Side-chain swaps in a minibinder for a Hexamita inflata DUF1810 protein

The target, a DUF1810 domain-containing protein from Hexamita inflata: MFQVSHNIQQIIIDIKNELHTLDRFVVAQENKYKQVIRELKAGHKTSHWIWYIFPQLEQLGKTQKAKFYGIQNIEEAREYLQHPLLNQRLRECVQILNGLENKTAEFIFNGYPDDVKFHACMTLFSKAAEDNEVFVQALQKYFGGKEDKATLALLEAE

The starting binder, 86 residues long: EEEELEELKREVKRLIAQQAAVLAFLMAELRAMRARRSSSPPPPPSYYDEEDDLEFLITRQILILRELVKILEEMEREMRRRRRRR

Predicted structure:
Amino acid sequence: MFQVSHNIQQIIIDIKNELHTLDRFVVAQENKYKQVIRELKAGHKTSHWIWYIFPQLEQLGKTQKAKFYGIQNIEEAREYLQHPLLNQRLRECVQILNGLENKTAEFIFNGYPDDVKFHACMTLFSKAAEDNEVFVQALQKYFGGKEDKATLALLEAE
Amino acid sequence: EEEELEELKREVKRLIAQQAAVLAFLMAELRAMRARRSSSPPPPPSYYDEEDDLEFLITRQILILRELVKILEEMEREMRRRRRRR
Repeated sequence: MFQVSHNIQQIIIDIKNELHTLDRFVVAQENKYKQVIRELKAGHKTSHWIWYIFPQLEQLGKTQKAKFYGIQNIEEAREYLQHPLLNQRLRECVQILNGLENKTAEFIFNGYPDDVKFHACMTLFSKAAEDNEVFVQALQKYFGGKEDKATLALLEAE
Repeated sequence: EEEELEELKREVKRLIAQQAAVLAFLMAELRAMRARRSSSPPPPPSYYDEEDDLEFLITRQILILRELVKILEEMEREMRRRRRRR
């Protein structure tokens, strides 16, 4: 299909490389966020949204979708928290979870792999945030204060 | 130089039309899948779900189109700038 000049083909390559922008989360969340909030308040995830609501480091992803919504490094996690909408949404989601009673991460997220993805997400953002209390509280409440070892190893390898 | 920019603009417009057709196809596929599922039990939450993959592809396509439209807008501004200087 690219029987156009080399310049156009290079422009497309450049676009693909640049599609790792925070907008991928904004677009993905646009029509899902209200449903996410309802499920979190009910204490039980019943639809599929883990990748773009509780993102993890890209290197932990095994599928094309998981890598697409993967956070590239600690600096992108910091940029995520500097984004007004994404920061507000992530913290709102975690705050709701911190307020639930008598529920485990395993129950809320239907076990592996989504509870492990949530654990990785809380670990990543606990390291990225200046005000990280909400993420540390989630680690304490749902994971006994333990951080995700795979995430820690990747951050140290930077 | 101005002729090359006009041709490049035409090619970007063609690419936009092509990518818009891909998006329309993906959205039609998602709509069809949802219609089938409204008459079937919901899938278990822990399994691979074709609907999620379709939604991912649609998200990526929207981002591609958004970038191409930005590129076209920049080209149009540059063409207007060059014509005002003449």

The site was mostly helical, with a hydrophobic stretch formed by target Ile8, Ile12, Ile15, Leu19, Val27 and Phe68 and polar or charged groups at Asp23, Lys32, His48 and Lys65. The binder's second helix made most of the contacts, while its first helix touched target Ile8 and Ile12. All structures and binding effects were computed, and none was measured. Each step altered the parent, meaning the best design up to then.

Step 1 put glutamine in place of Glu11 and methionine in place of Leu15, and predicted affinity improved. Gln11 lay against target Ile8 as the glutamate had, while Met15 gave up the leucine's contact with Ile12 and only grazed Ile8, Ile11 and Ile15. Binder Leu8 gained target His6 and Asn7, and binder Arg60 reached Leu19. Removing a charge beside an isoleucine may have helped, though the swaps were not separated. Both were carried forward.

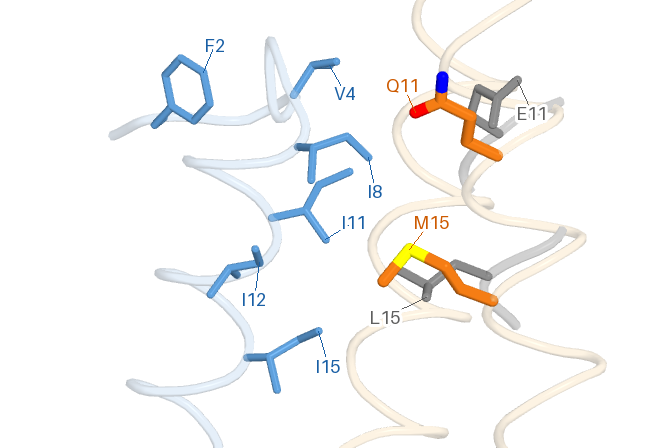
Gln11 and Met15 near target Ile8, Ile11, Ile12 and Ile15, with old side chains gray, new ones orange and target residues blue. These views use one predicted model apiece and draw its polar contacts as dashes; the text follows the consensus of the predictions, so the two can differ.

Step 2 tried lysine in place of both Ile64 and Arg66, with serine in place of Ile71, and the modelled affinity trailed the parent's by a wide margin. Lys66 preserved the salt bridge to target Asp23. Lys64 still touched target Ile15 but lost Leu19, and Ser71 let go of Ile11. A charge among hydrophobic side chains was a plausible cause, as was the thinner packing. The parent stayed.

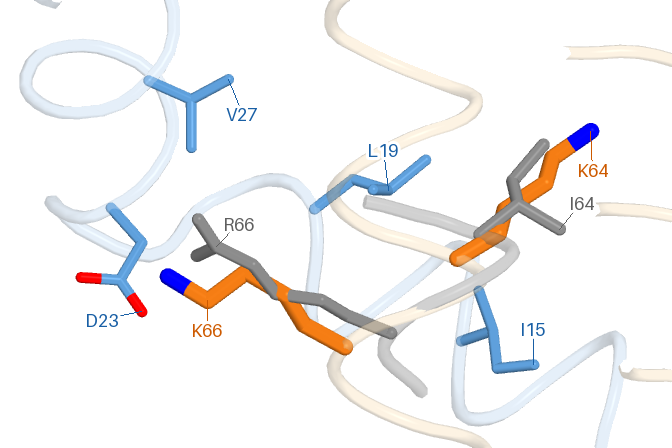
Lys64 and Lys66 with target Ile15, Leu19, Asp23 and Val27.

In step 3, leucine in place of Arg60, glutamate in place of Leu68 and asparagine in place of Glu74 brought a predicted loss of binding. Position 60 moved from target Leu19 to Phe68, Glu68 only brushed the Ile15 that leucine had covered, and Asn74 lost a faint contact with the target's N-terminus. Binder Leu63 also slipped off Leu19. Poorer cover of Ile15 and Leu19 may explain the decline, and the swaps were dropped.

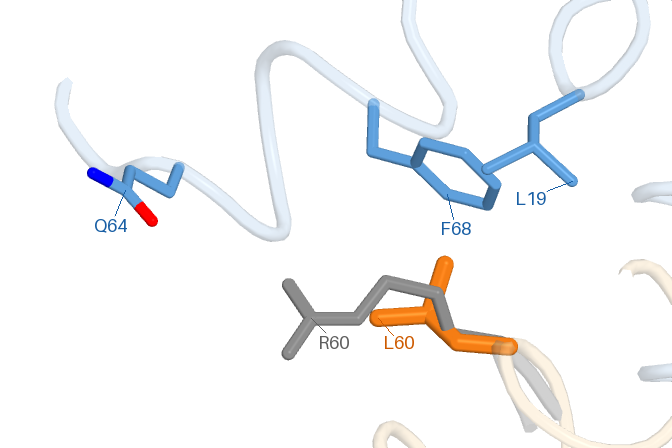
Leu60 with target Leu19, Gln64 and Phe68.

The step 4 variant, with leucine in place of Phe56, phenylalanine in place of Leu68 and glutamine in place of Glu74, was expected to bind about as tightly as the parent. Leu56 kept target Gln64, Lys65 and Phe68 and added Tyr69. Phe68 of the binder covered target Ile11 as well as Ile15, and Gln74 remained peripheral. The salt bridge to target Lys65 passed from binder Asp53 to Asp52. Exchanging one hydrophobic side chain for another seemed tolerable at 56 and 68, but the parent was retained.

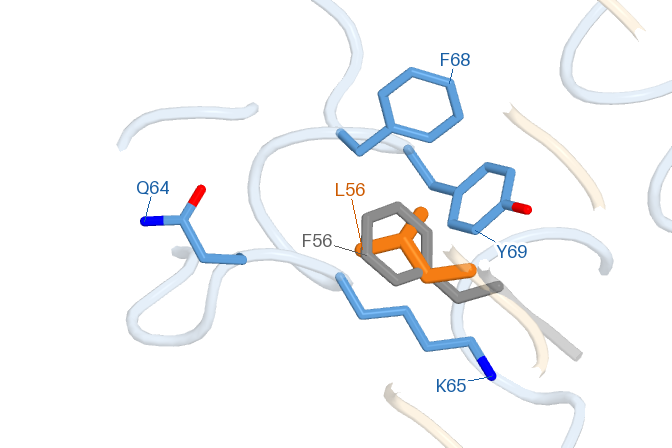
Leu56 with target Gln64, Lys65, Phe68 and Tyr69.

After step 5 put asparagine in place of Asp52 and proline in place of Leu63, predicted affinity fell sharply. No reliable bound arrangement emerged. In the parent, Asp52 hydrogen-bonded to target His48 and touched Trp51, while Leu63 nestled against Leu19, Asp23 and Arg24. Proline lacks the backbone hydrogen that a helix needs, so it may have distorted the helix as well as removing that packing. Neither swap was kept.

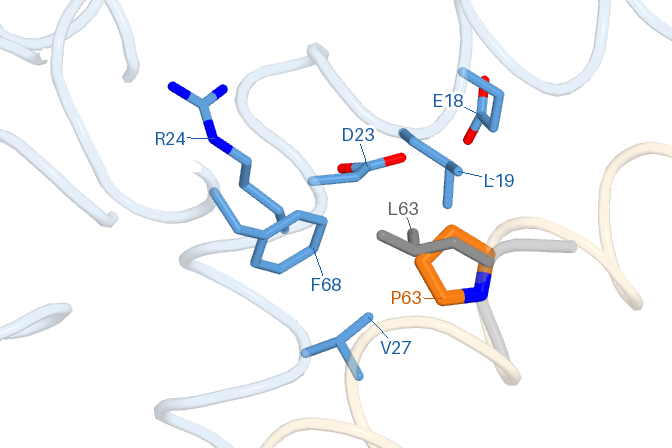
Pro63 laid onto the parent's pose, near target Leu19, Asp23, Arg24 and Val27.

Step 6 used glutamate in place of Leu63 and glutamine in place of Arg66, and its computed affinity was far below the parent's. Again the binder had no convincing placement. Glutamate would have brought a negative charge against target Leu19 and Asp23, just as glutamine removed the salt bridge to Asp23. Either could have been costly, and both were discarded.

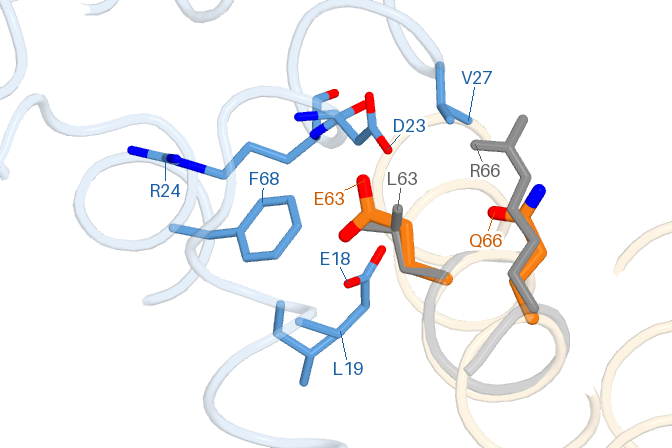
Glu63 and Gln66 laid onto the parent's pose, near target Glu18, Leu19, Asp23 and Arg24.

Taking on lysine in place of Leu63 and alanine in place of Arg81, in step 7, meant a large predicted loss of binding. The complex could not be modelled with confidence. Binder Arg81 had made no lasting contact with the target, so suspicion fell on position 63. A positive charge apparently served no better there than a negative one, which suggested a need for nonpolar packing. The parent stood.

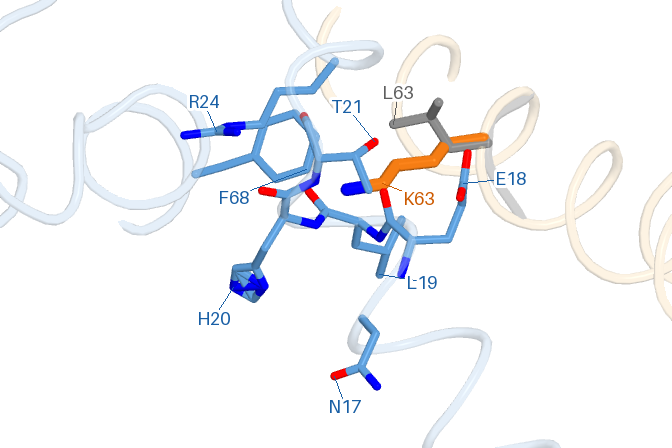
Lys63 laid onto the parent's pose, near target Glu18, Leu19 and Arg24.

With tyrosine in place of Asp52, methionine in place of Arg60 and alanine in place of Leu63, the step 8 variant was predicted to bind far less tightly. It too lacked a dependable pose. Tyrosine might have crowded target His48 and Trp51, and methionine altered a contact with Leu19. Alanine suits a helix but would fill little of the leucine's space. The variant was rejected, and loss of Leu63 was the common thread in steps 5 to 8, although it was never tested alone.

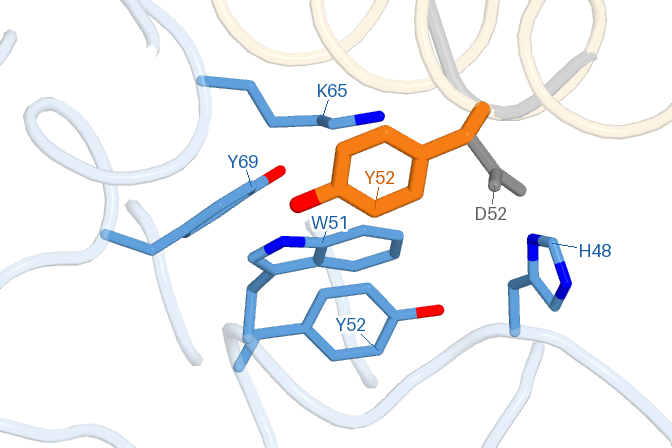
Tyr52 laid onto the parent's pose, near target His48, Trp51 and Lys65.

Step 9 placed glutamate in place of Pro45, alanine in place of Asp52 and lysine in place of Arg66, and predicted affinity rose. Glu45 only skimmed target His48, much as proline had, and Lys66 held the salt bridge to Asp23. Ala52 surrendered the hydrogen bond to His48 but stayed against Trp51. The contacts did not readily explain the gain, though alanine favors a helix more than aspartate and avoids a charge beside the tryptophan ring. All three swaps entered the parent.

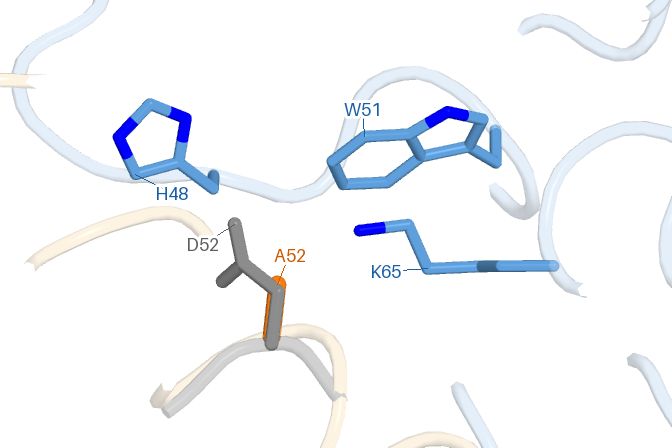
Ala52 with target His48, Trp51 and Lys65.

The modelled affinity conferred in step 10 by tyrosine in place of Glu55 and valine in place of Ile62 fell far short of the parent's. No trustworthy pose was found. Glu55 had formed a salt bridge with target Lys32, which tyrosine could not reproduce, and Ile62 had rested on Val27, which the shorter valine might reach less well. Their shares of the loss were unknown, and neither was adopted.

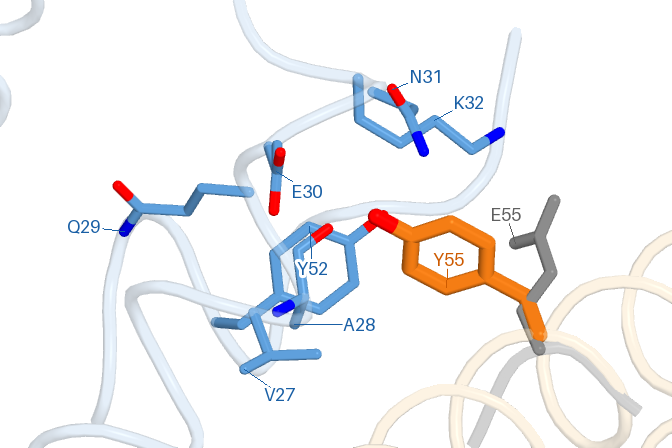
Tyr55 laid onto the parent's pose, near target Val27, Ala28 and Lys32.

In step 11, serine in place of Ile71 and glutamine in place of Glu76 made essentially no difference to predicted binding. Ser71 traded packing on target Ile11 for light touches on Ser5 and Ile11, and position 76 stayed clear of the target. The parent was unchanged, but the step was informative: with Ser71 tolerated here and Lys66 already in the parent, Lys64 became the likeliest cause of the loss in step 2.

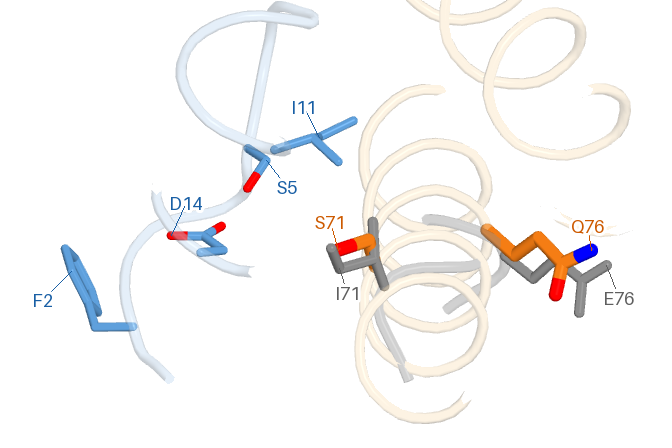
Ser71 and Gln76, shown with target Phe2, Ser5, Ile11 and Asp14.

The step 12 variant carried tyrosine in place of Thr59 and isoleucine in place of Glu74, and was expected to bind much more weakly. The binder settled in a different pose. Thr59 had fitted among target Val27, Ala28 and Phe68, whereas Tyr59 lay against Gln64 and Phe68, and Ile74 lost the glutamate's contact with Phe2. The ring was probably too large for the threonine's niche. These swaps were set aside.

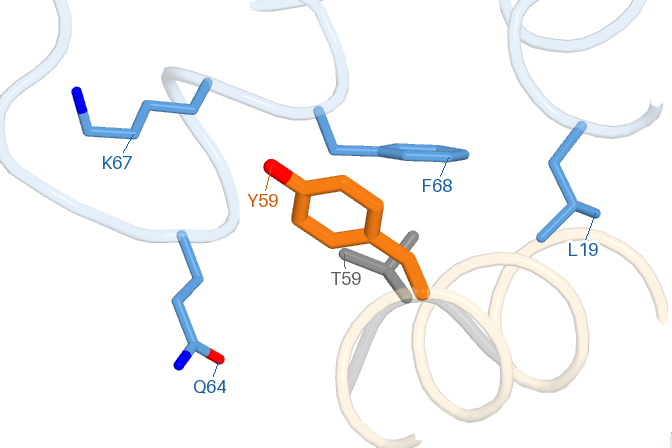
Tyr59 near target Leu19, Gln64, Lys67 and Phe68, with the old binder laid onto the new pose.

With tryptophan in place of Gln11 and alanine in place of Glu29 in step 13, computed affinity improved. Glutamine had touched target Ile8, and the broad indole ring covered both Ile8 and Ile11. Position 29 had no steady partner before or after. Added hydrophobic packing was the more natural explanation, although an indirect effect of alanine on the first helix could not be excluded. Both swaps were carried forward.

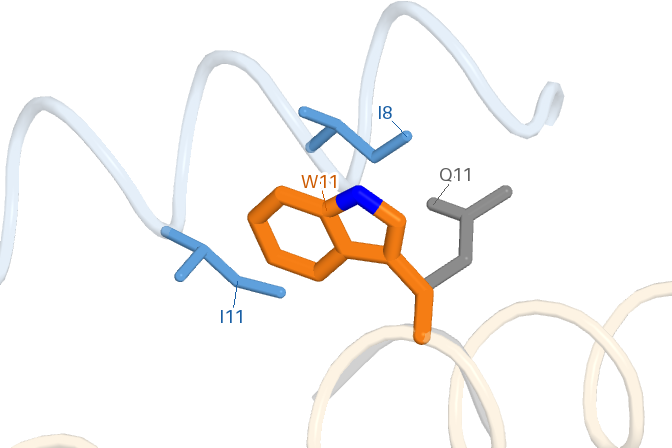
Trp11 with target Ile8 and Ile11.

Step 14 introduced valine in place of Glu1 and phenylalanine in place of Ala52, and predicted affinity trailed the parent's. Position 1 remained away from the target. Phe52 kept target Trp51 and added Lys65, but binder Phe56 lost Tyr69 while Arg60 gained target Phe68. The bulky ring may have disturbed the neighboring fit, so the parent kept Glu1 and Ala52.

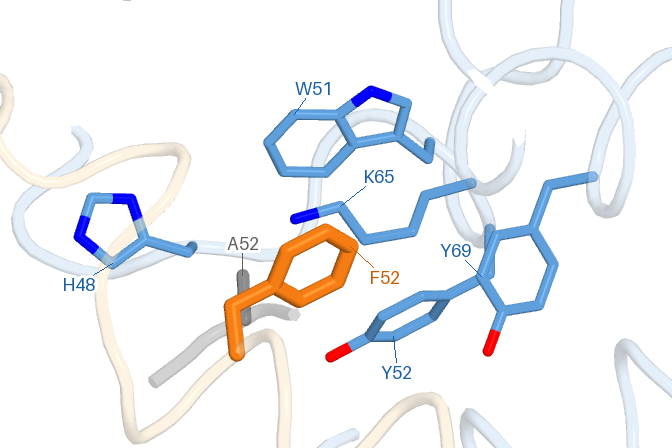
Phe52 with target His48, Trp51, Lys65 and Tyr69.

Alanine in place of Glu4 and lysine in place of Arg60, in step 15, left modelled binding about where it was. Position 4 made no regular contact in either form. Lys60 lay on target Leu19 as arginine had and also reached Phe68, presumably because both side chains offer a long aliphatic stem. The parent was not replaced.

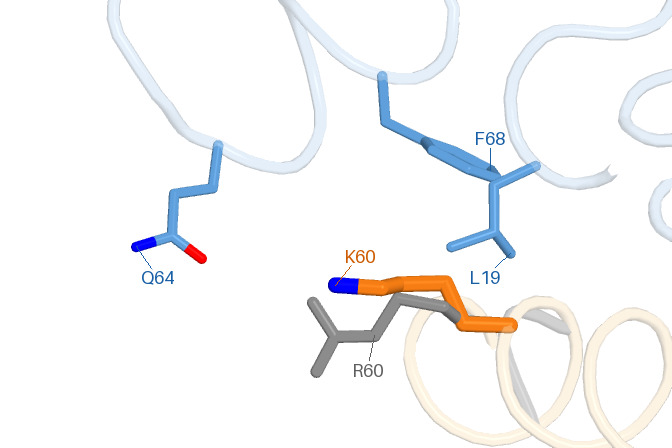
Lys60 with target Leu19, Gln64 and Phe68.

The step 16 variant, with glutamine in place of Glu45 and threonine in place of Asp49, was predicted to bind about as well as the parent. By then Glu45 formed a salt bridge with target Lys45 and a hydrogen bond to His48, though it also sat near the like-charged Asp114. Gln45 had none of these contacts, and Thr49 exchanged a hydrogen bond to His48 for a faint touch on Lys65. These polar contacts seemed to contribute little on balance, and the parent stayed.

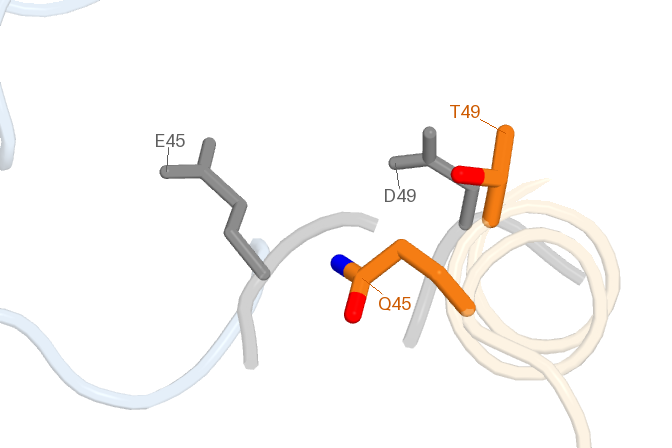
Gln45 and Thr49, with the old binder laid onto the new pose and no target residue close enough to draw.

After histidine in place of Tyr48 and glutamate in place of Phe56 in step 17, predicted affinity dropped steeply. The binder's position was no longer well defined. Tyr48 had leaned on target His48, and Phe56 had packed among Gln64, Lys65, Phe68 and Tyr69. Since leucine had been tolerated at 56, a charge in that hydrophobic seat was the likelier problem, even with Lys65 nearby. Both swaps were dropped.

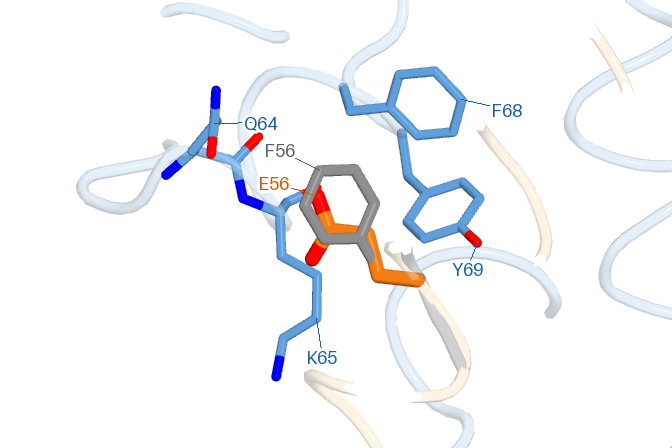
Glu56 laid onto the parent's pose, near target Gln64, Lys65, Phe68 and Tyr69.

Step 18 combined tyrosine in place of Trp11, threonine in place of Asp49 and arginine in place of Glu67, and its computed affinity roughly equalled the parent's. Tyr11 held target Ile8 but lost Ile11, and Thr49 again gave up the hydrogen bond to His48. Arg67 packed on target Asp14, Ile15 and Glu18 without the glutamate's like-charge clash. Gains and losses may have cancelled, or each may have been small. The parent remained.

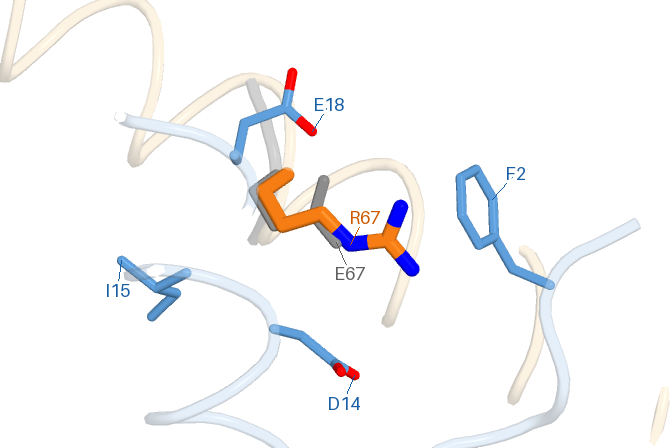
Arg67 with target Phe2, Asp14, Ile15 and Glu18.

The best design was therefore that of step 13, with Trp11, Met15, Ala29, Glu45, Ala52 and Lys66. It had a confidently modelled interface and was predicted to bind far better than the start.

Its sequence: EEEELEELKRWVKRMIAQQAAVLAFLMAALRAMRARRSSSPPPPESYYDEEADLEFLITRQILILKELVKILEEMEREMRRRRRRR

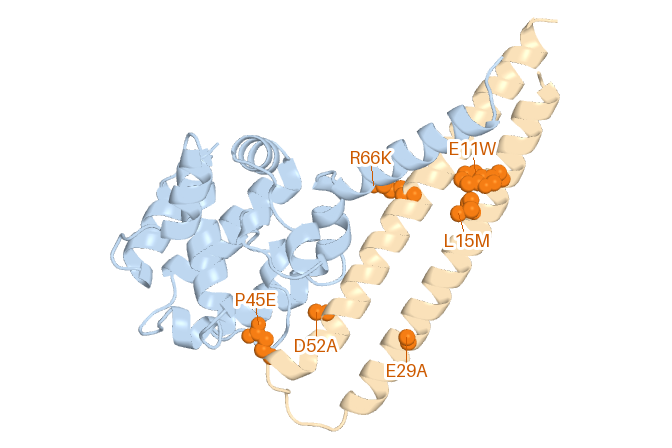
The final complex, with the target pale blue, the binder pale orange and side chains that differ from the start as orange spheres.

The predictions favored a hydrophobic face on the binder's second helix: leucine at 63 against target Leu19 and Val27, phenylalanine or leucine at 56 against target Phe68, and nonpolar side chains at 62, 64 and 68 over target Val27 and Ile15. They favored compact residues at 52 and 59, a long side chain such as arginine or lysine at 60, and an aromatic ring at 11 over target Ile8. The best design also paired Glu55 with target Lys32, Asp53 with Lys65, and Lys66 with Glu18 and Asp23, while positions 45, 49, 67 and 71 appeared more forgiving. With the caution that every swap came in company, the predictions argued against replacing Leu63, putting charges at 56, 64 or 68, adding rings at 52 or 59, and giving up Glu55 and Ile62 together.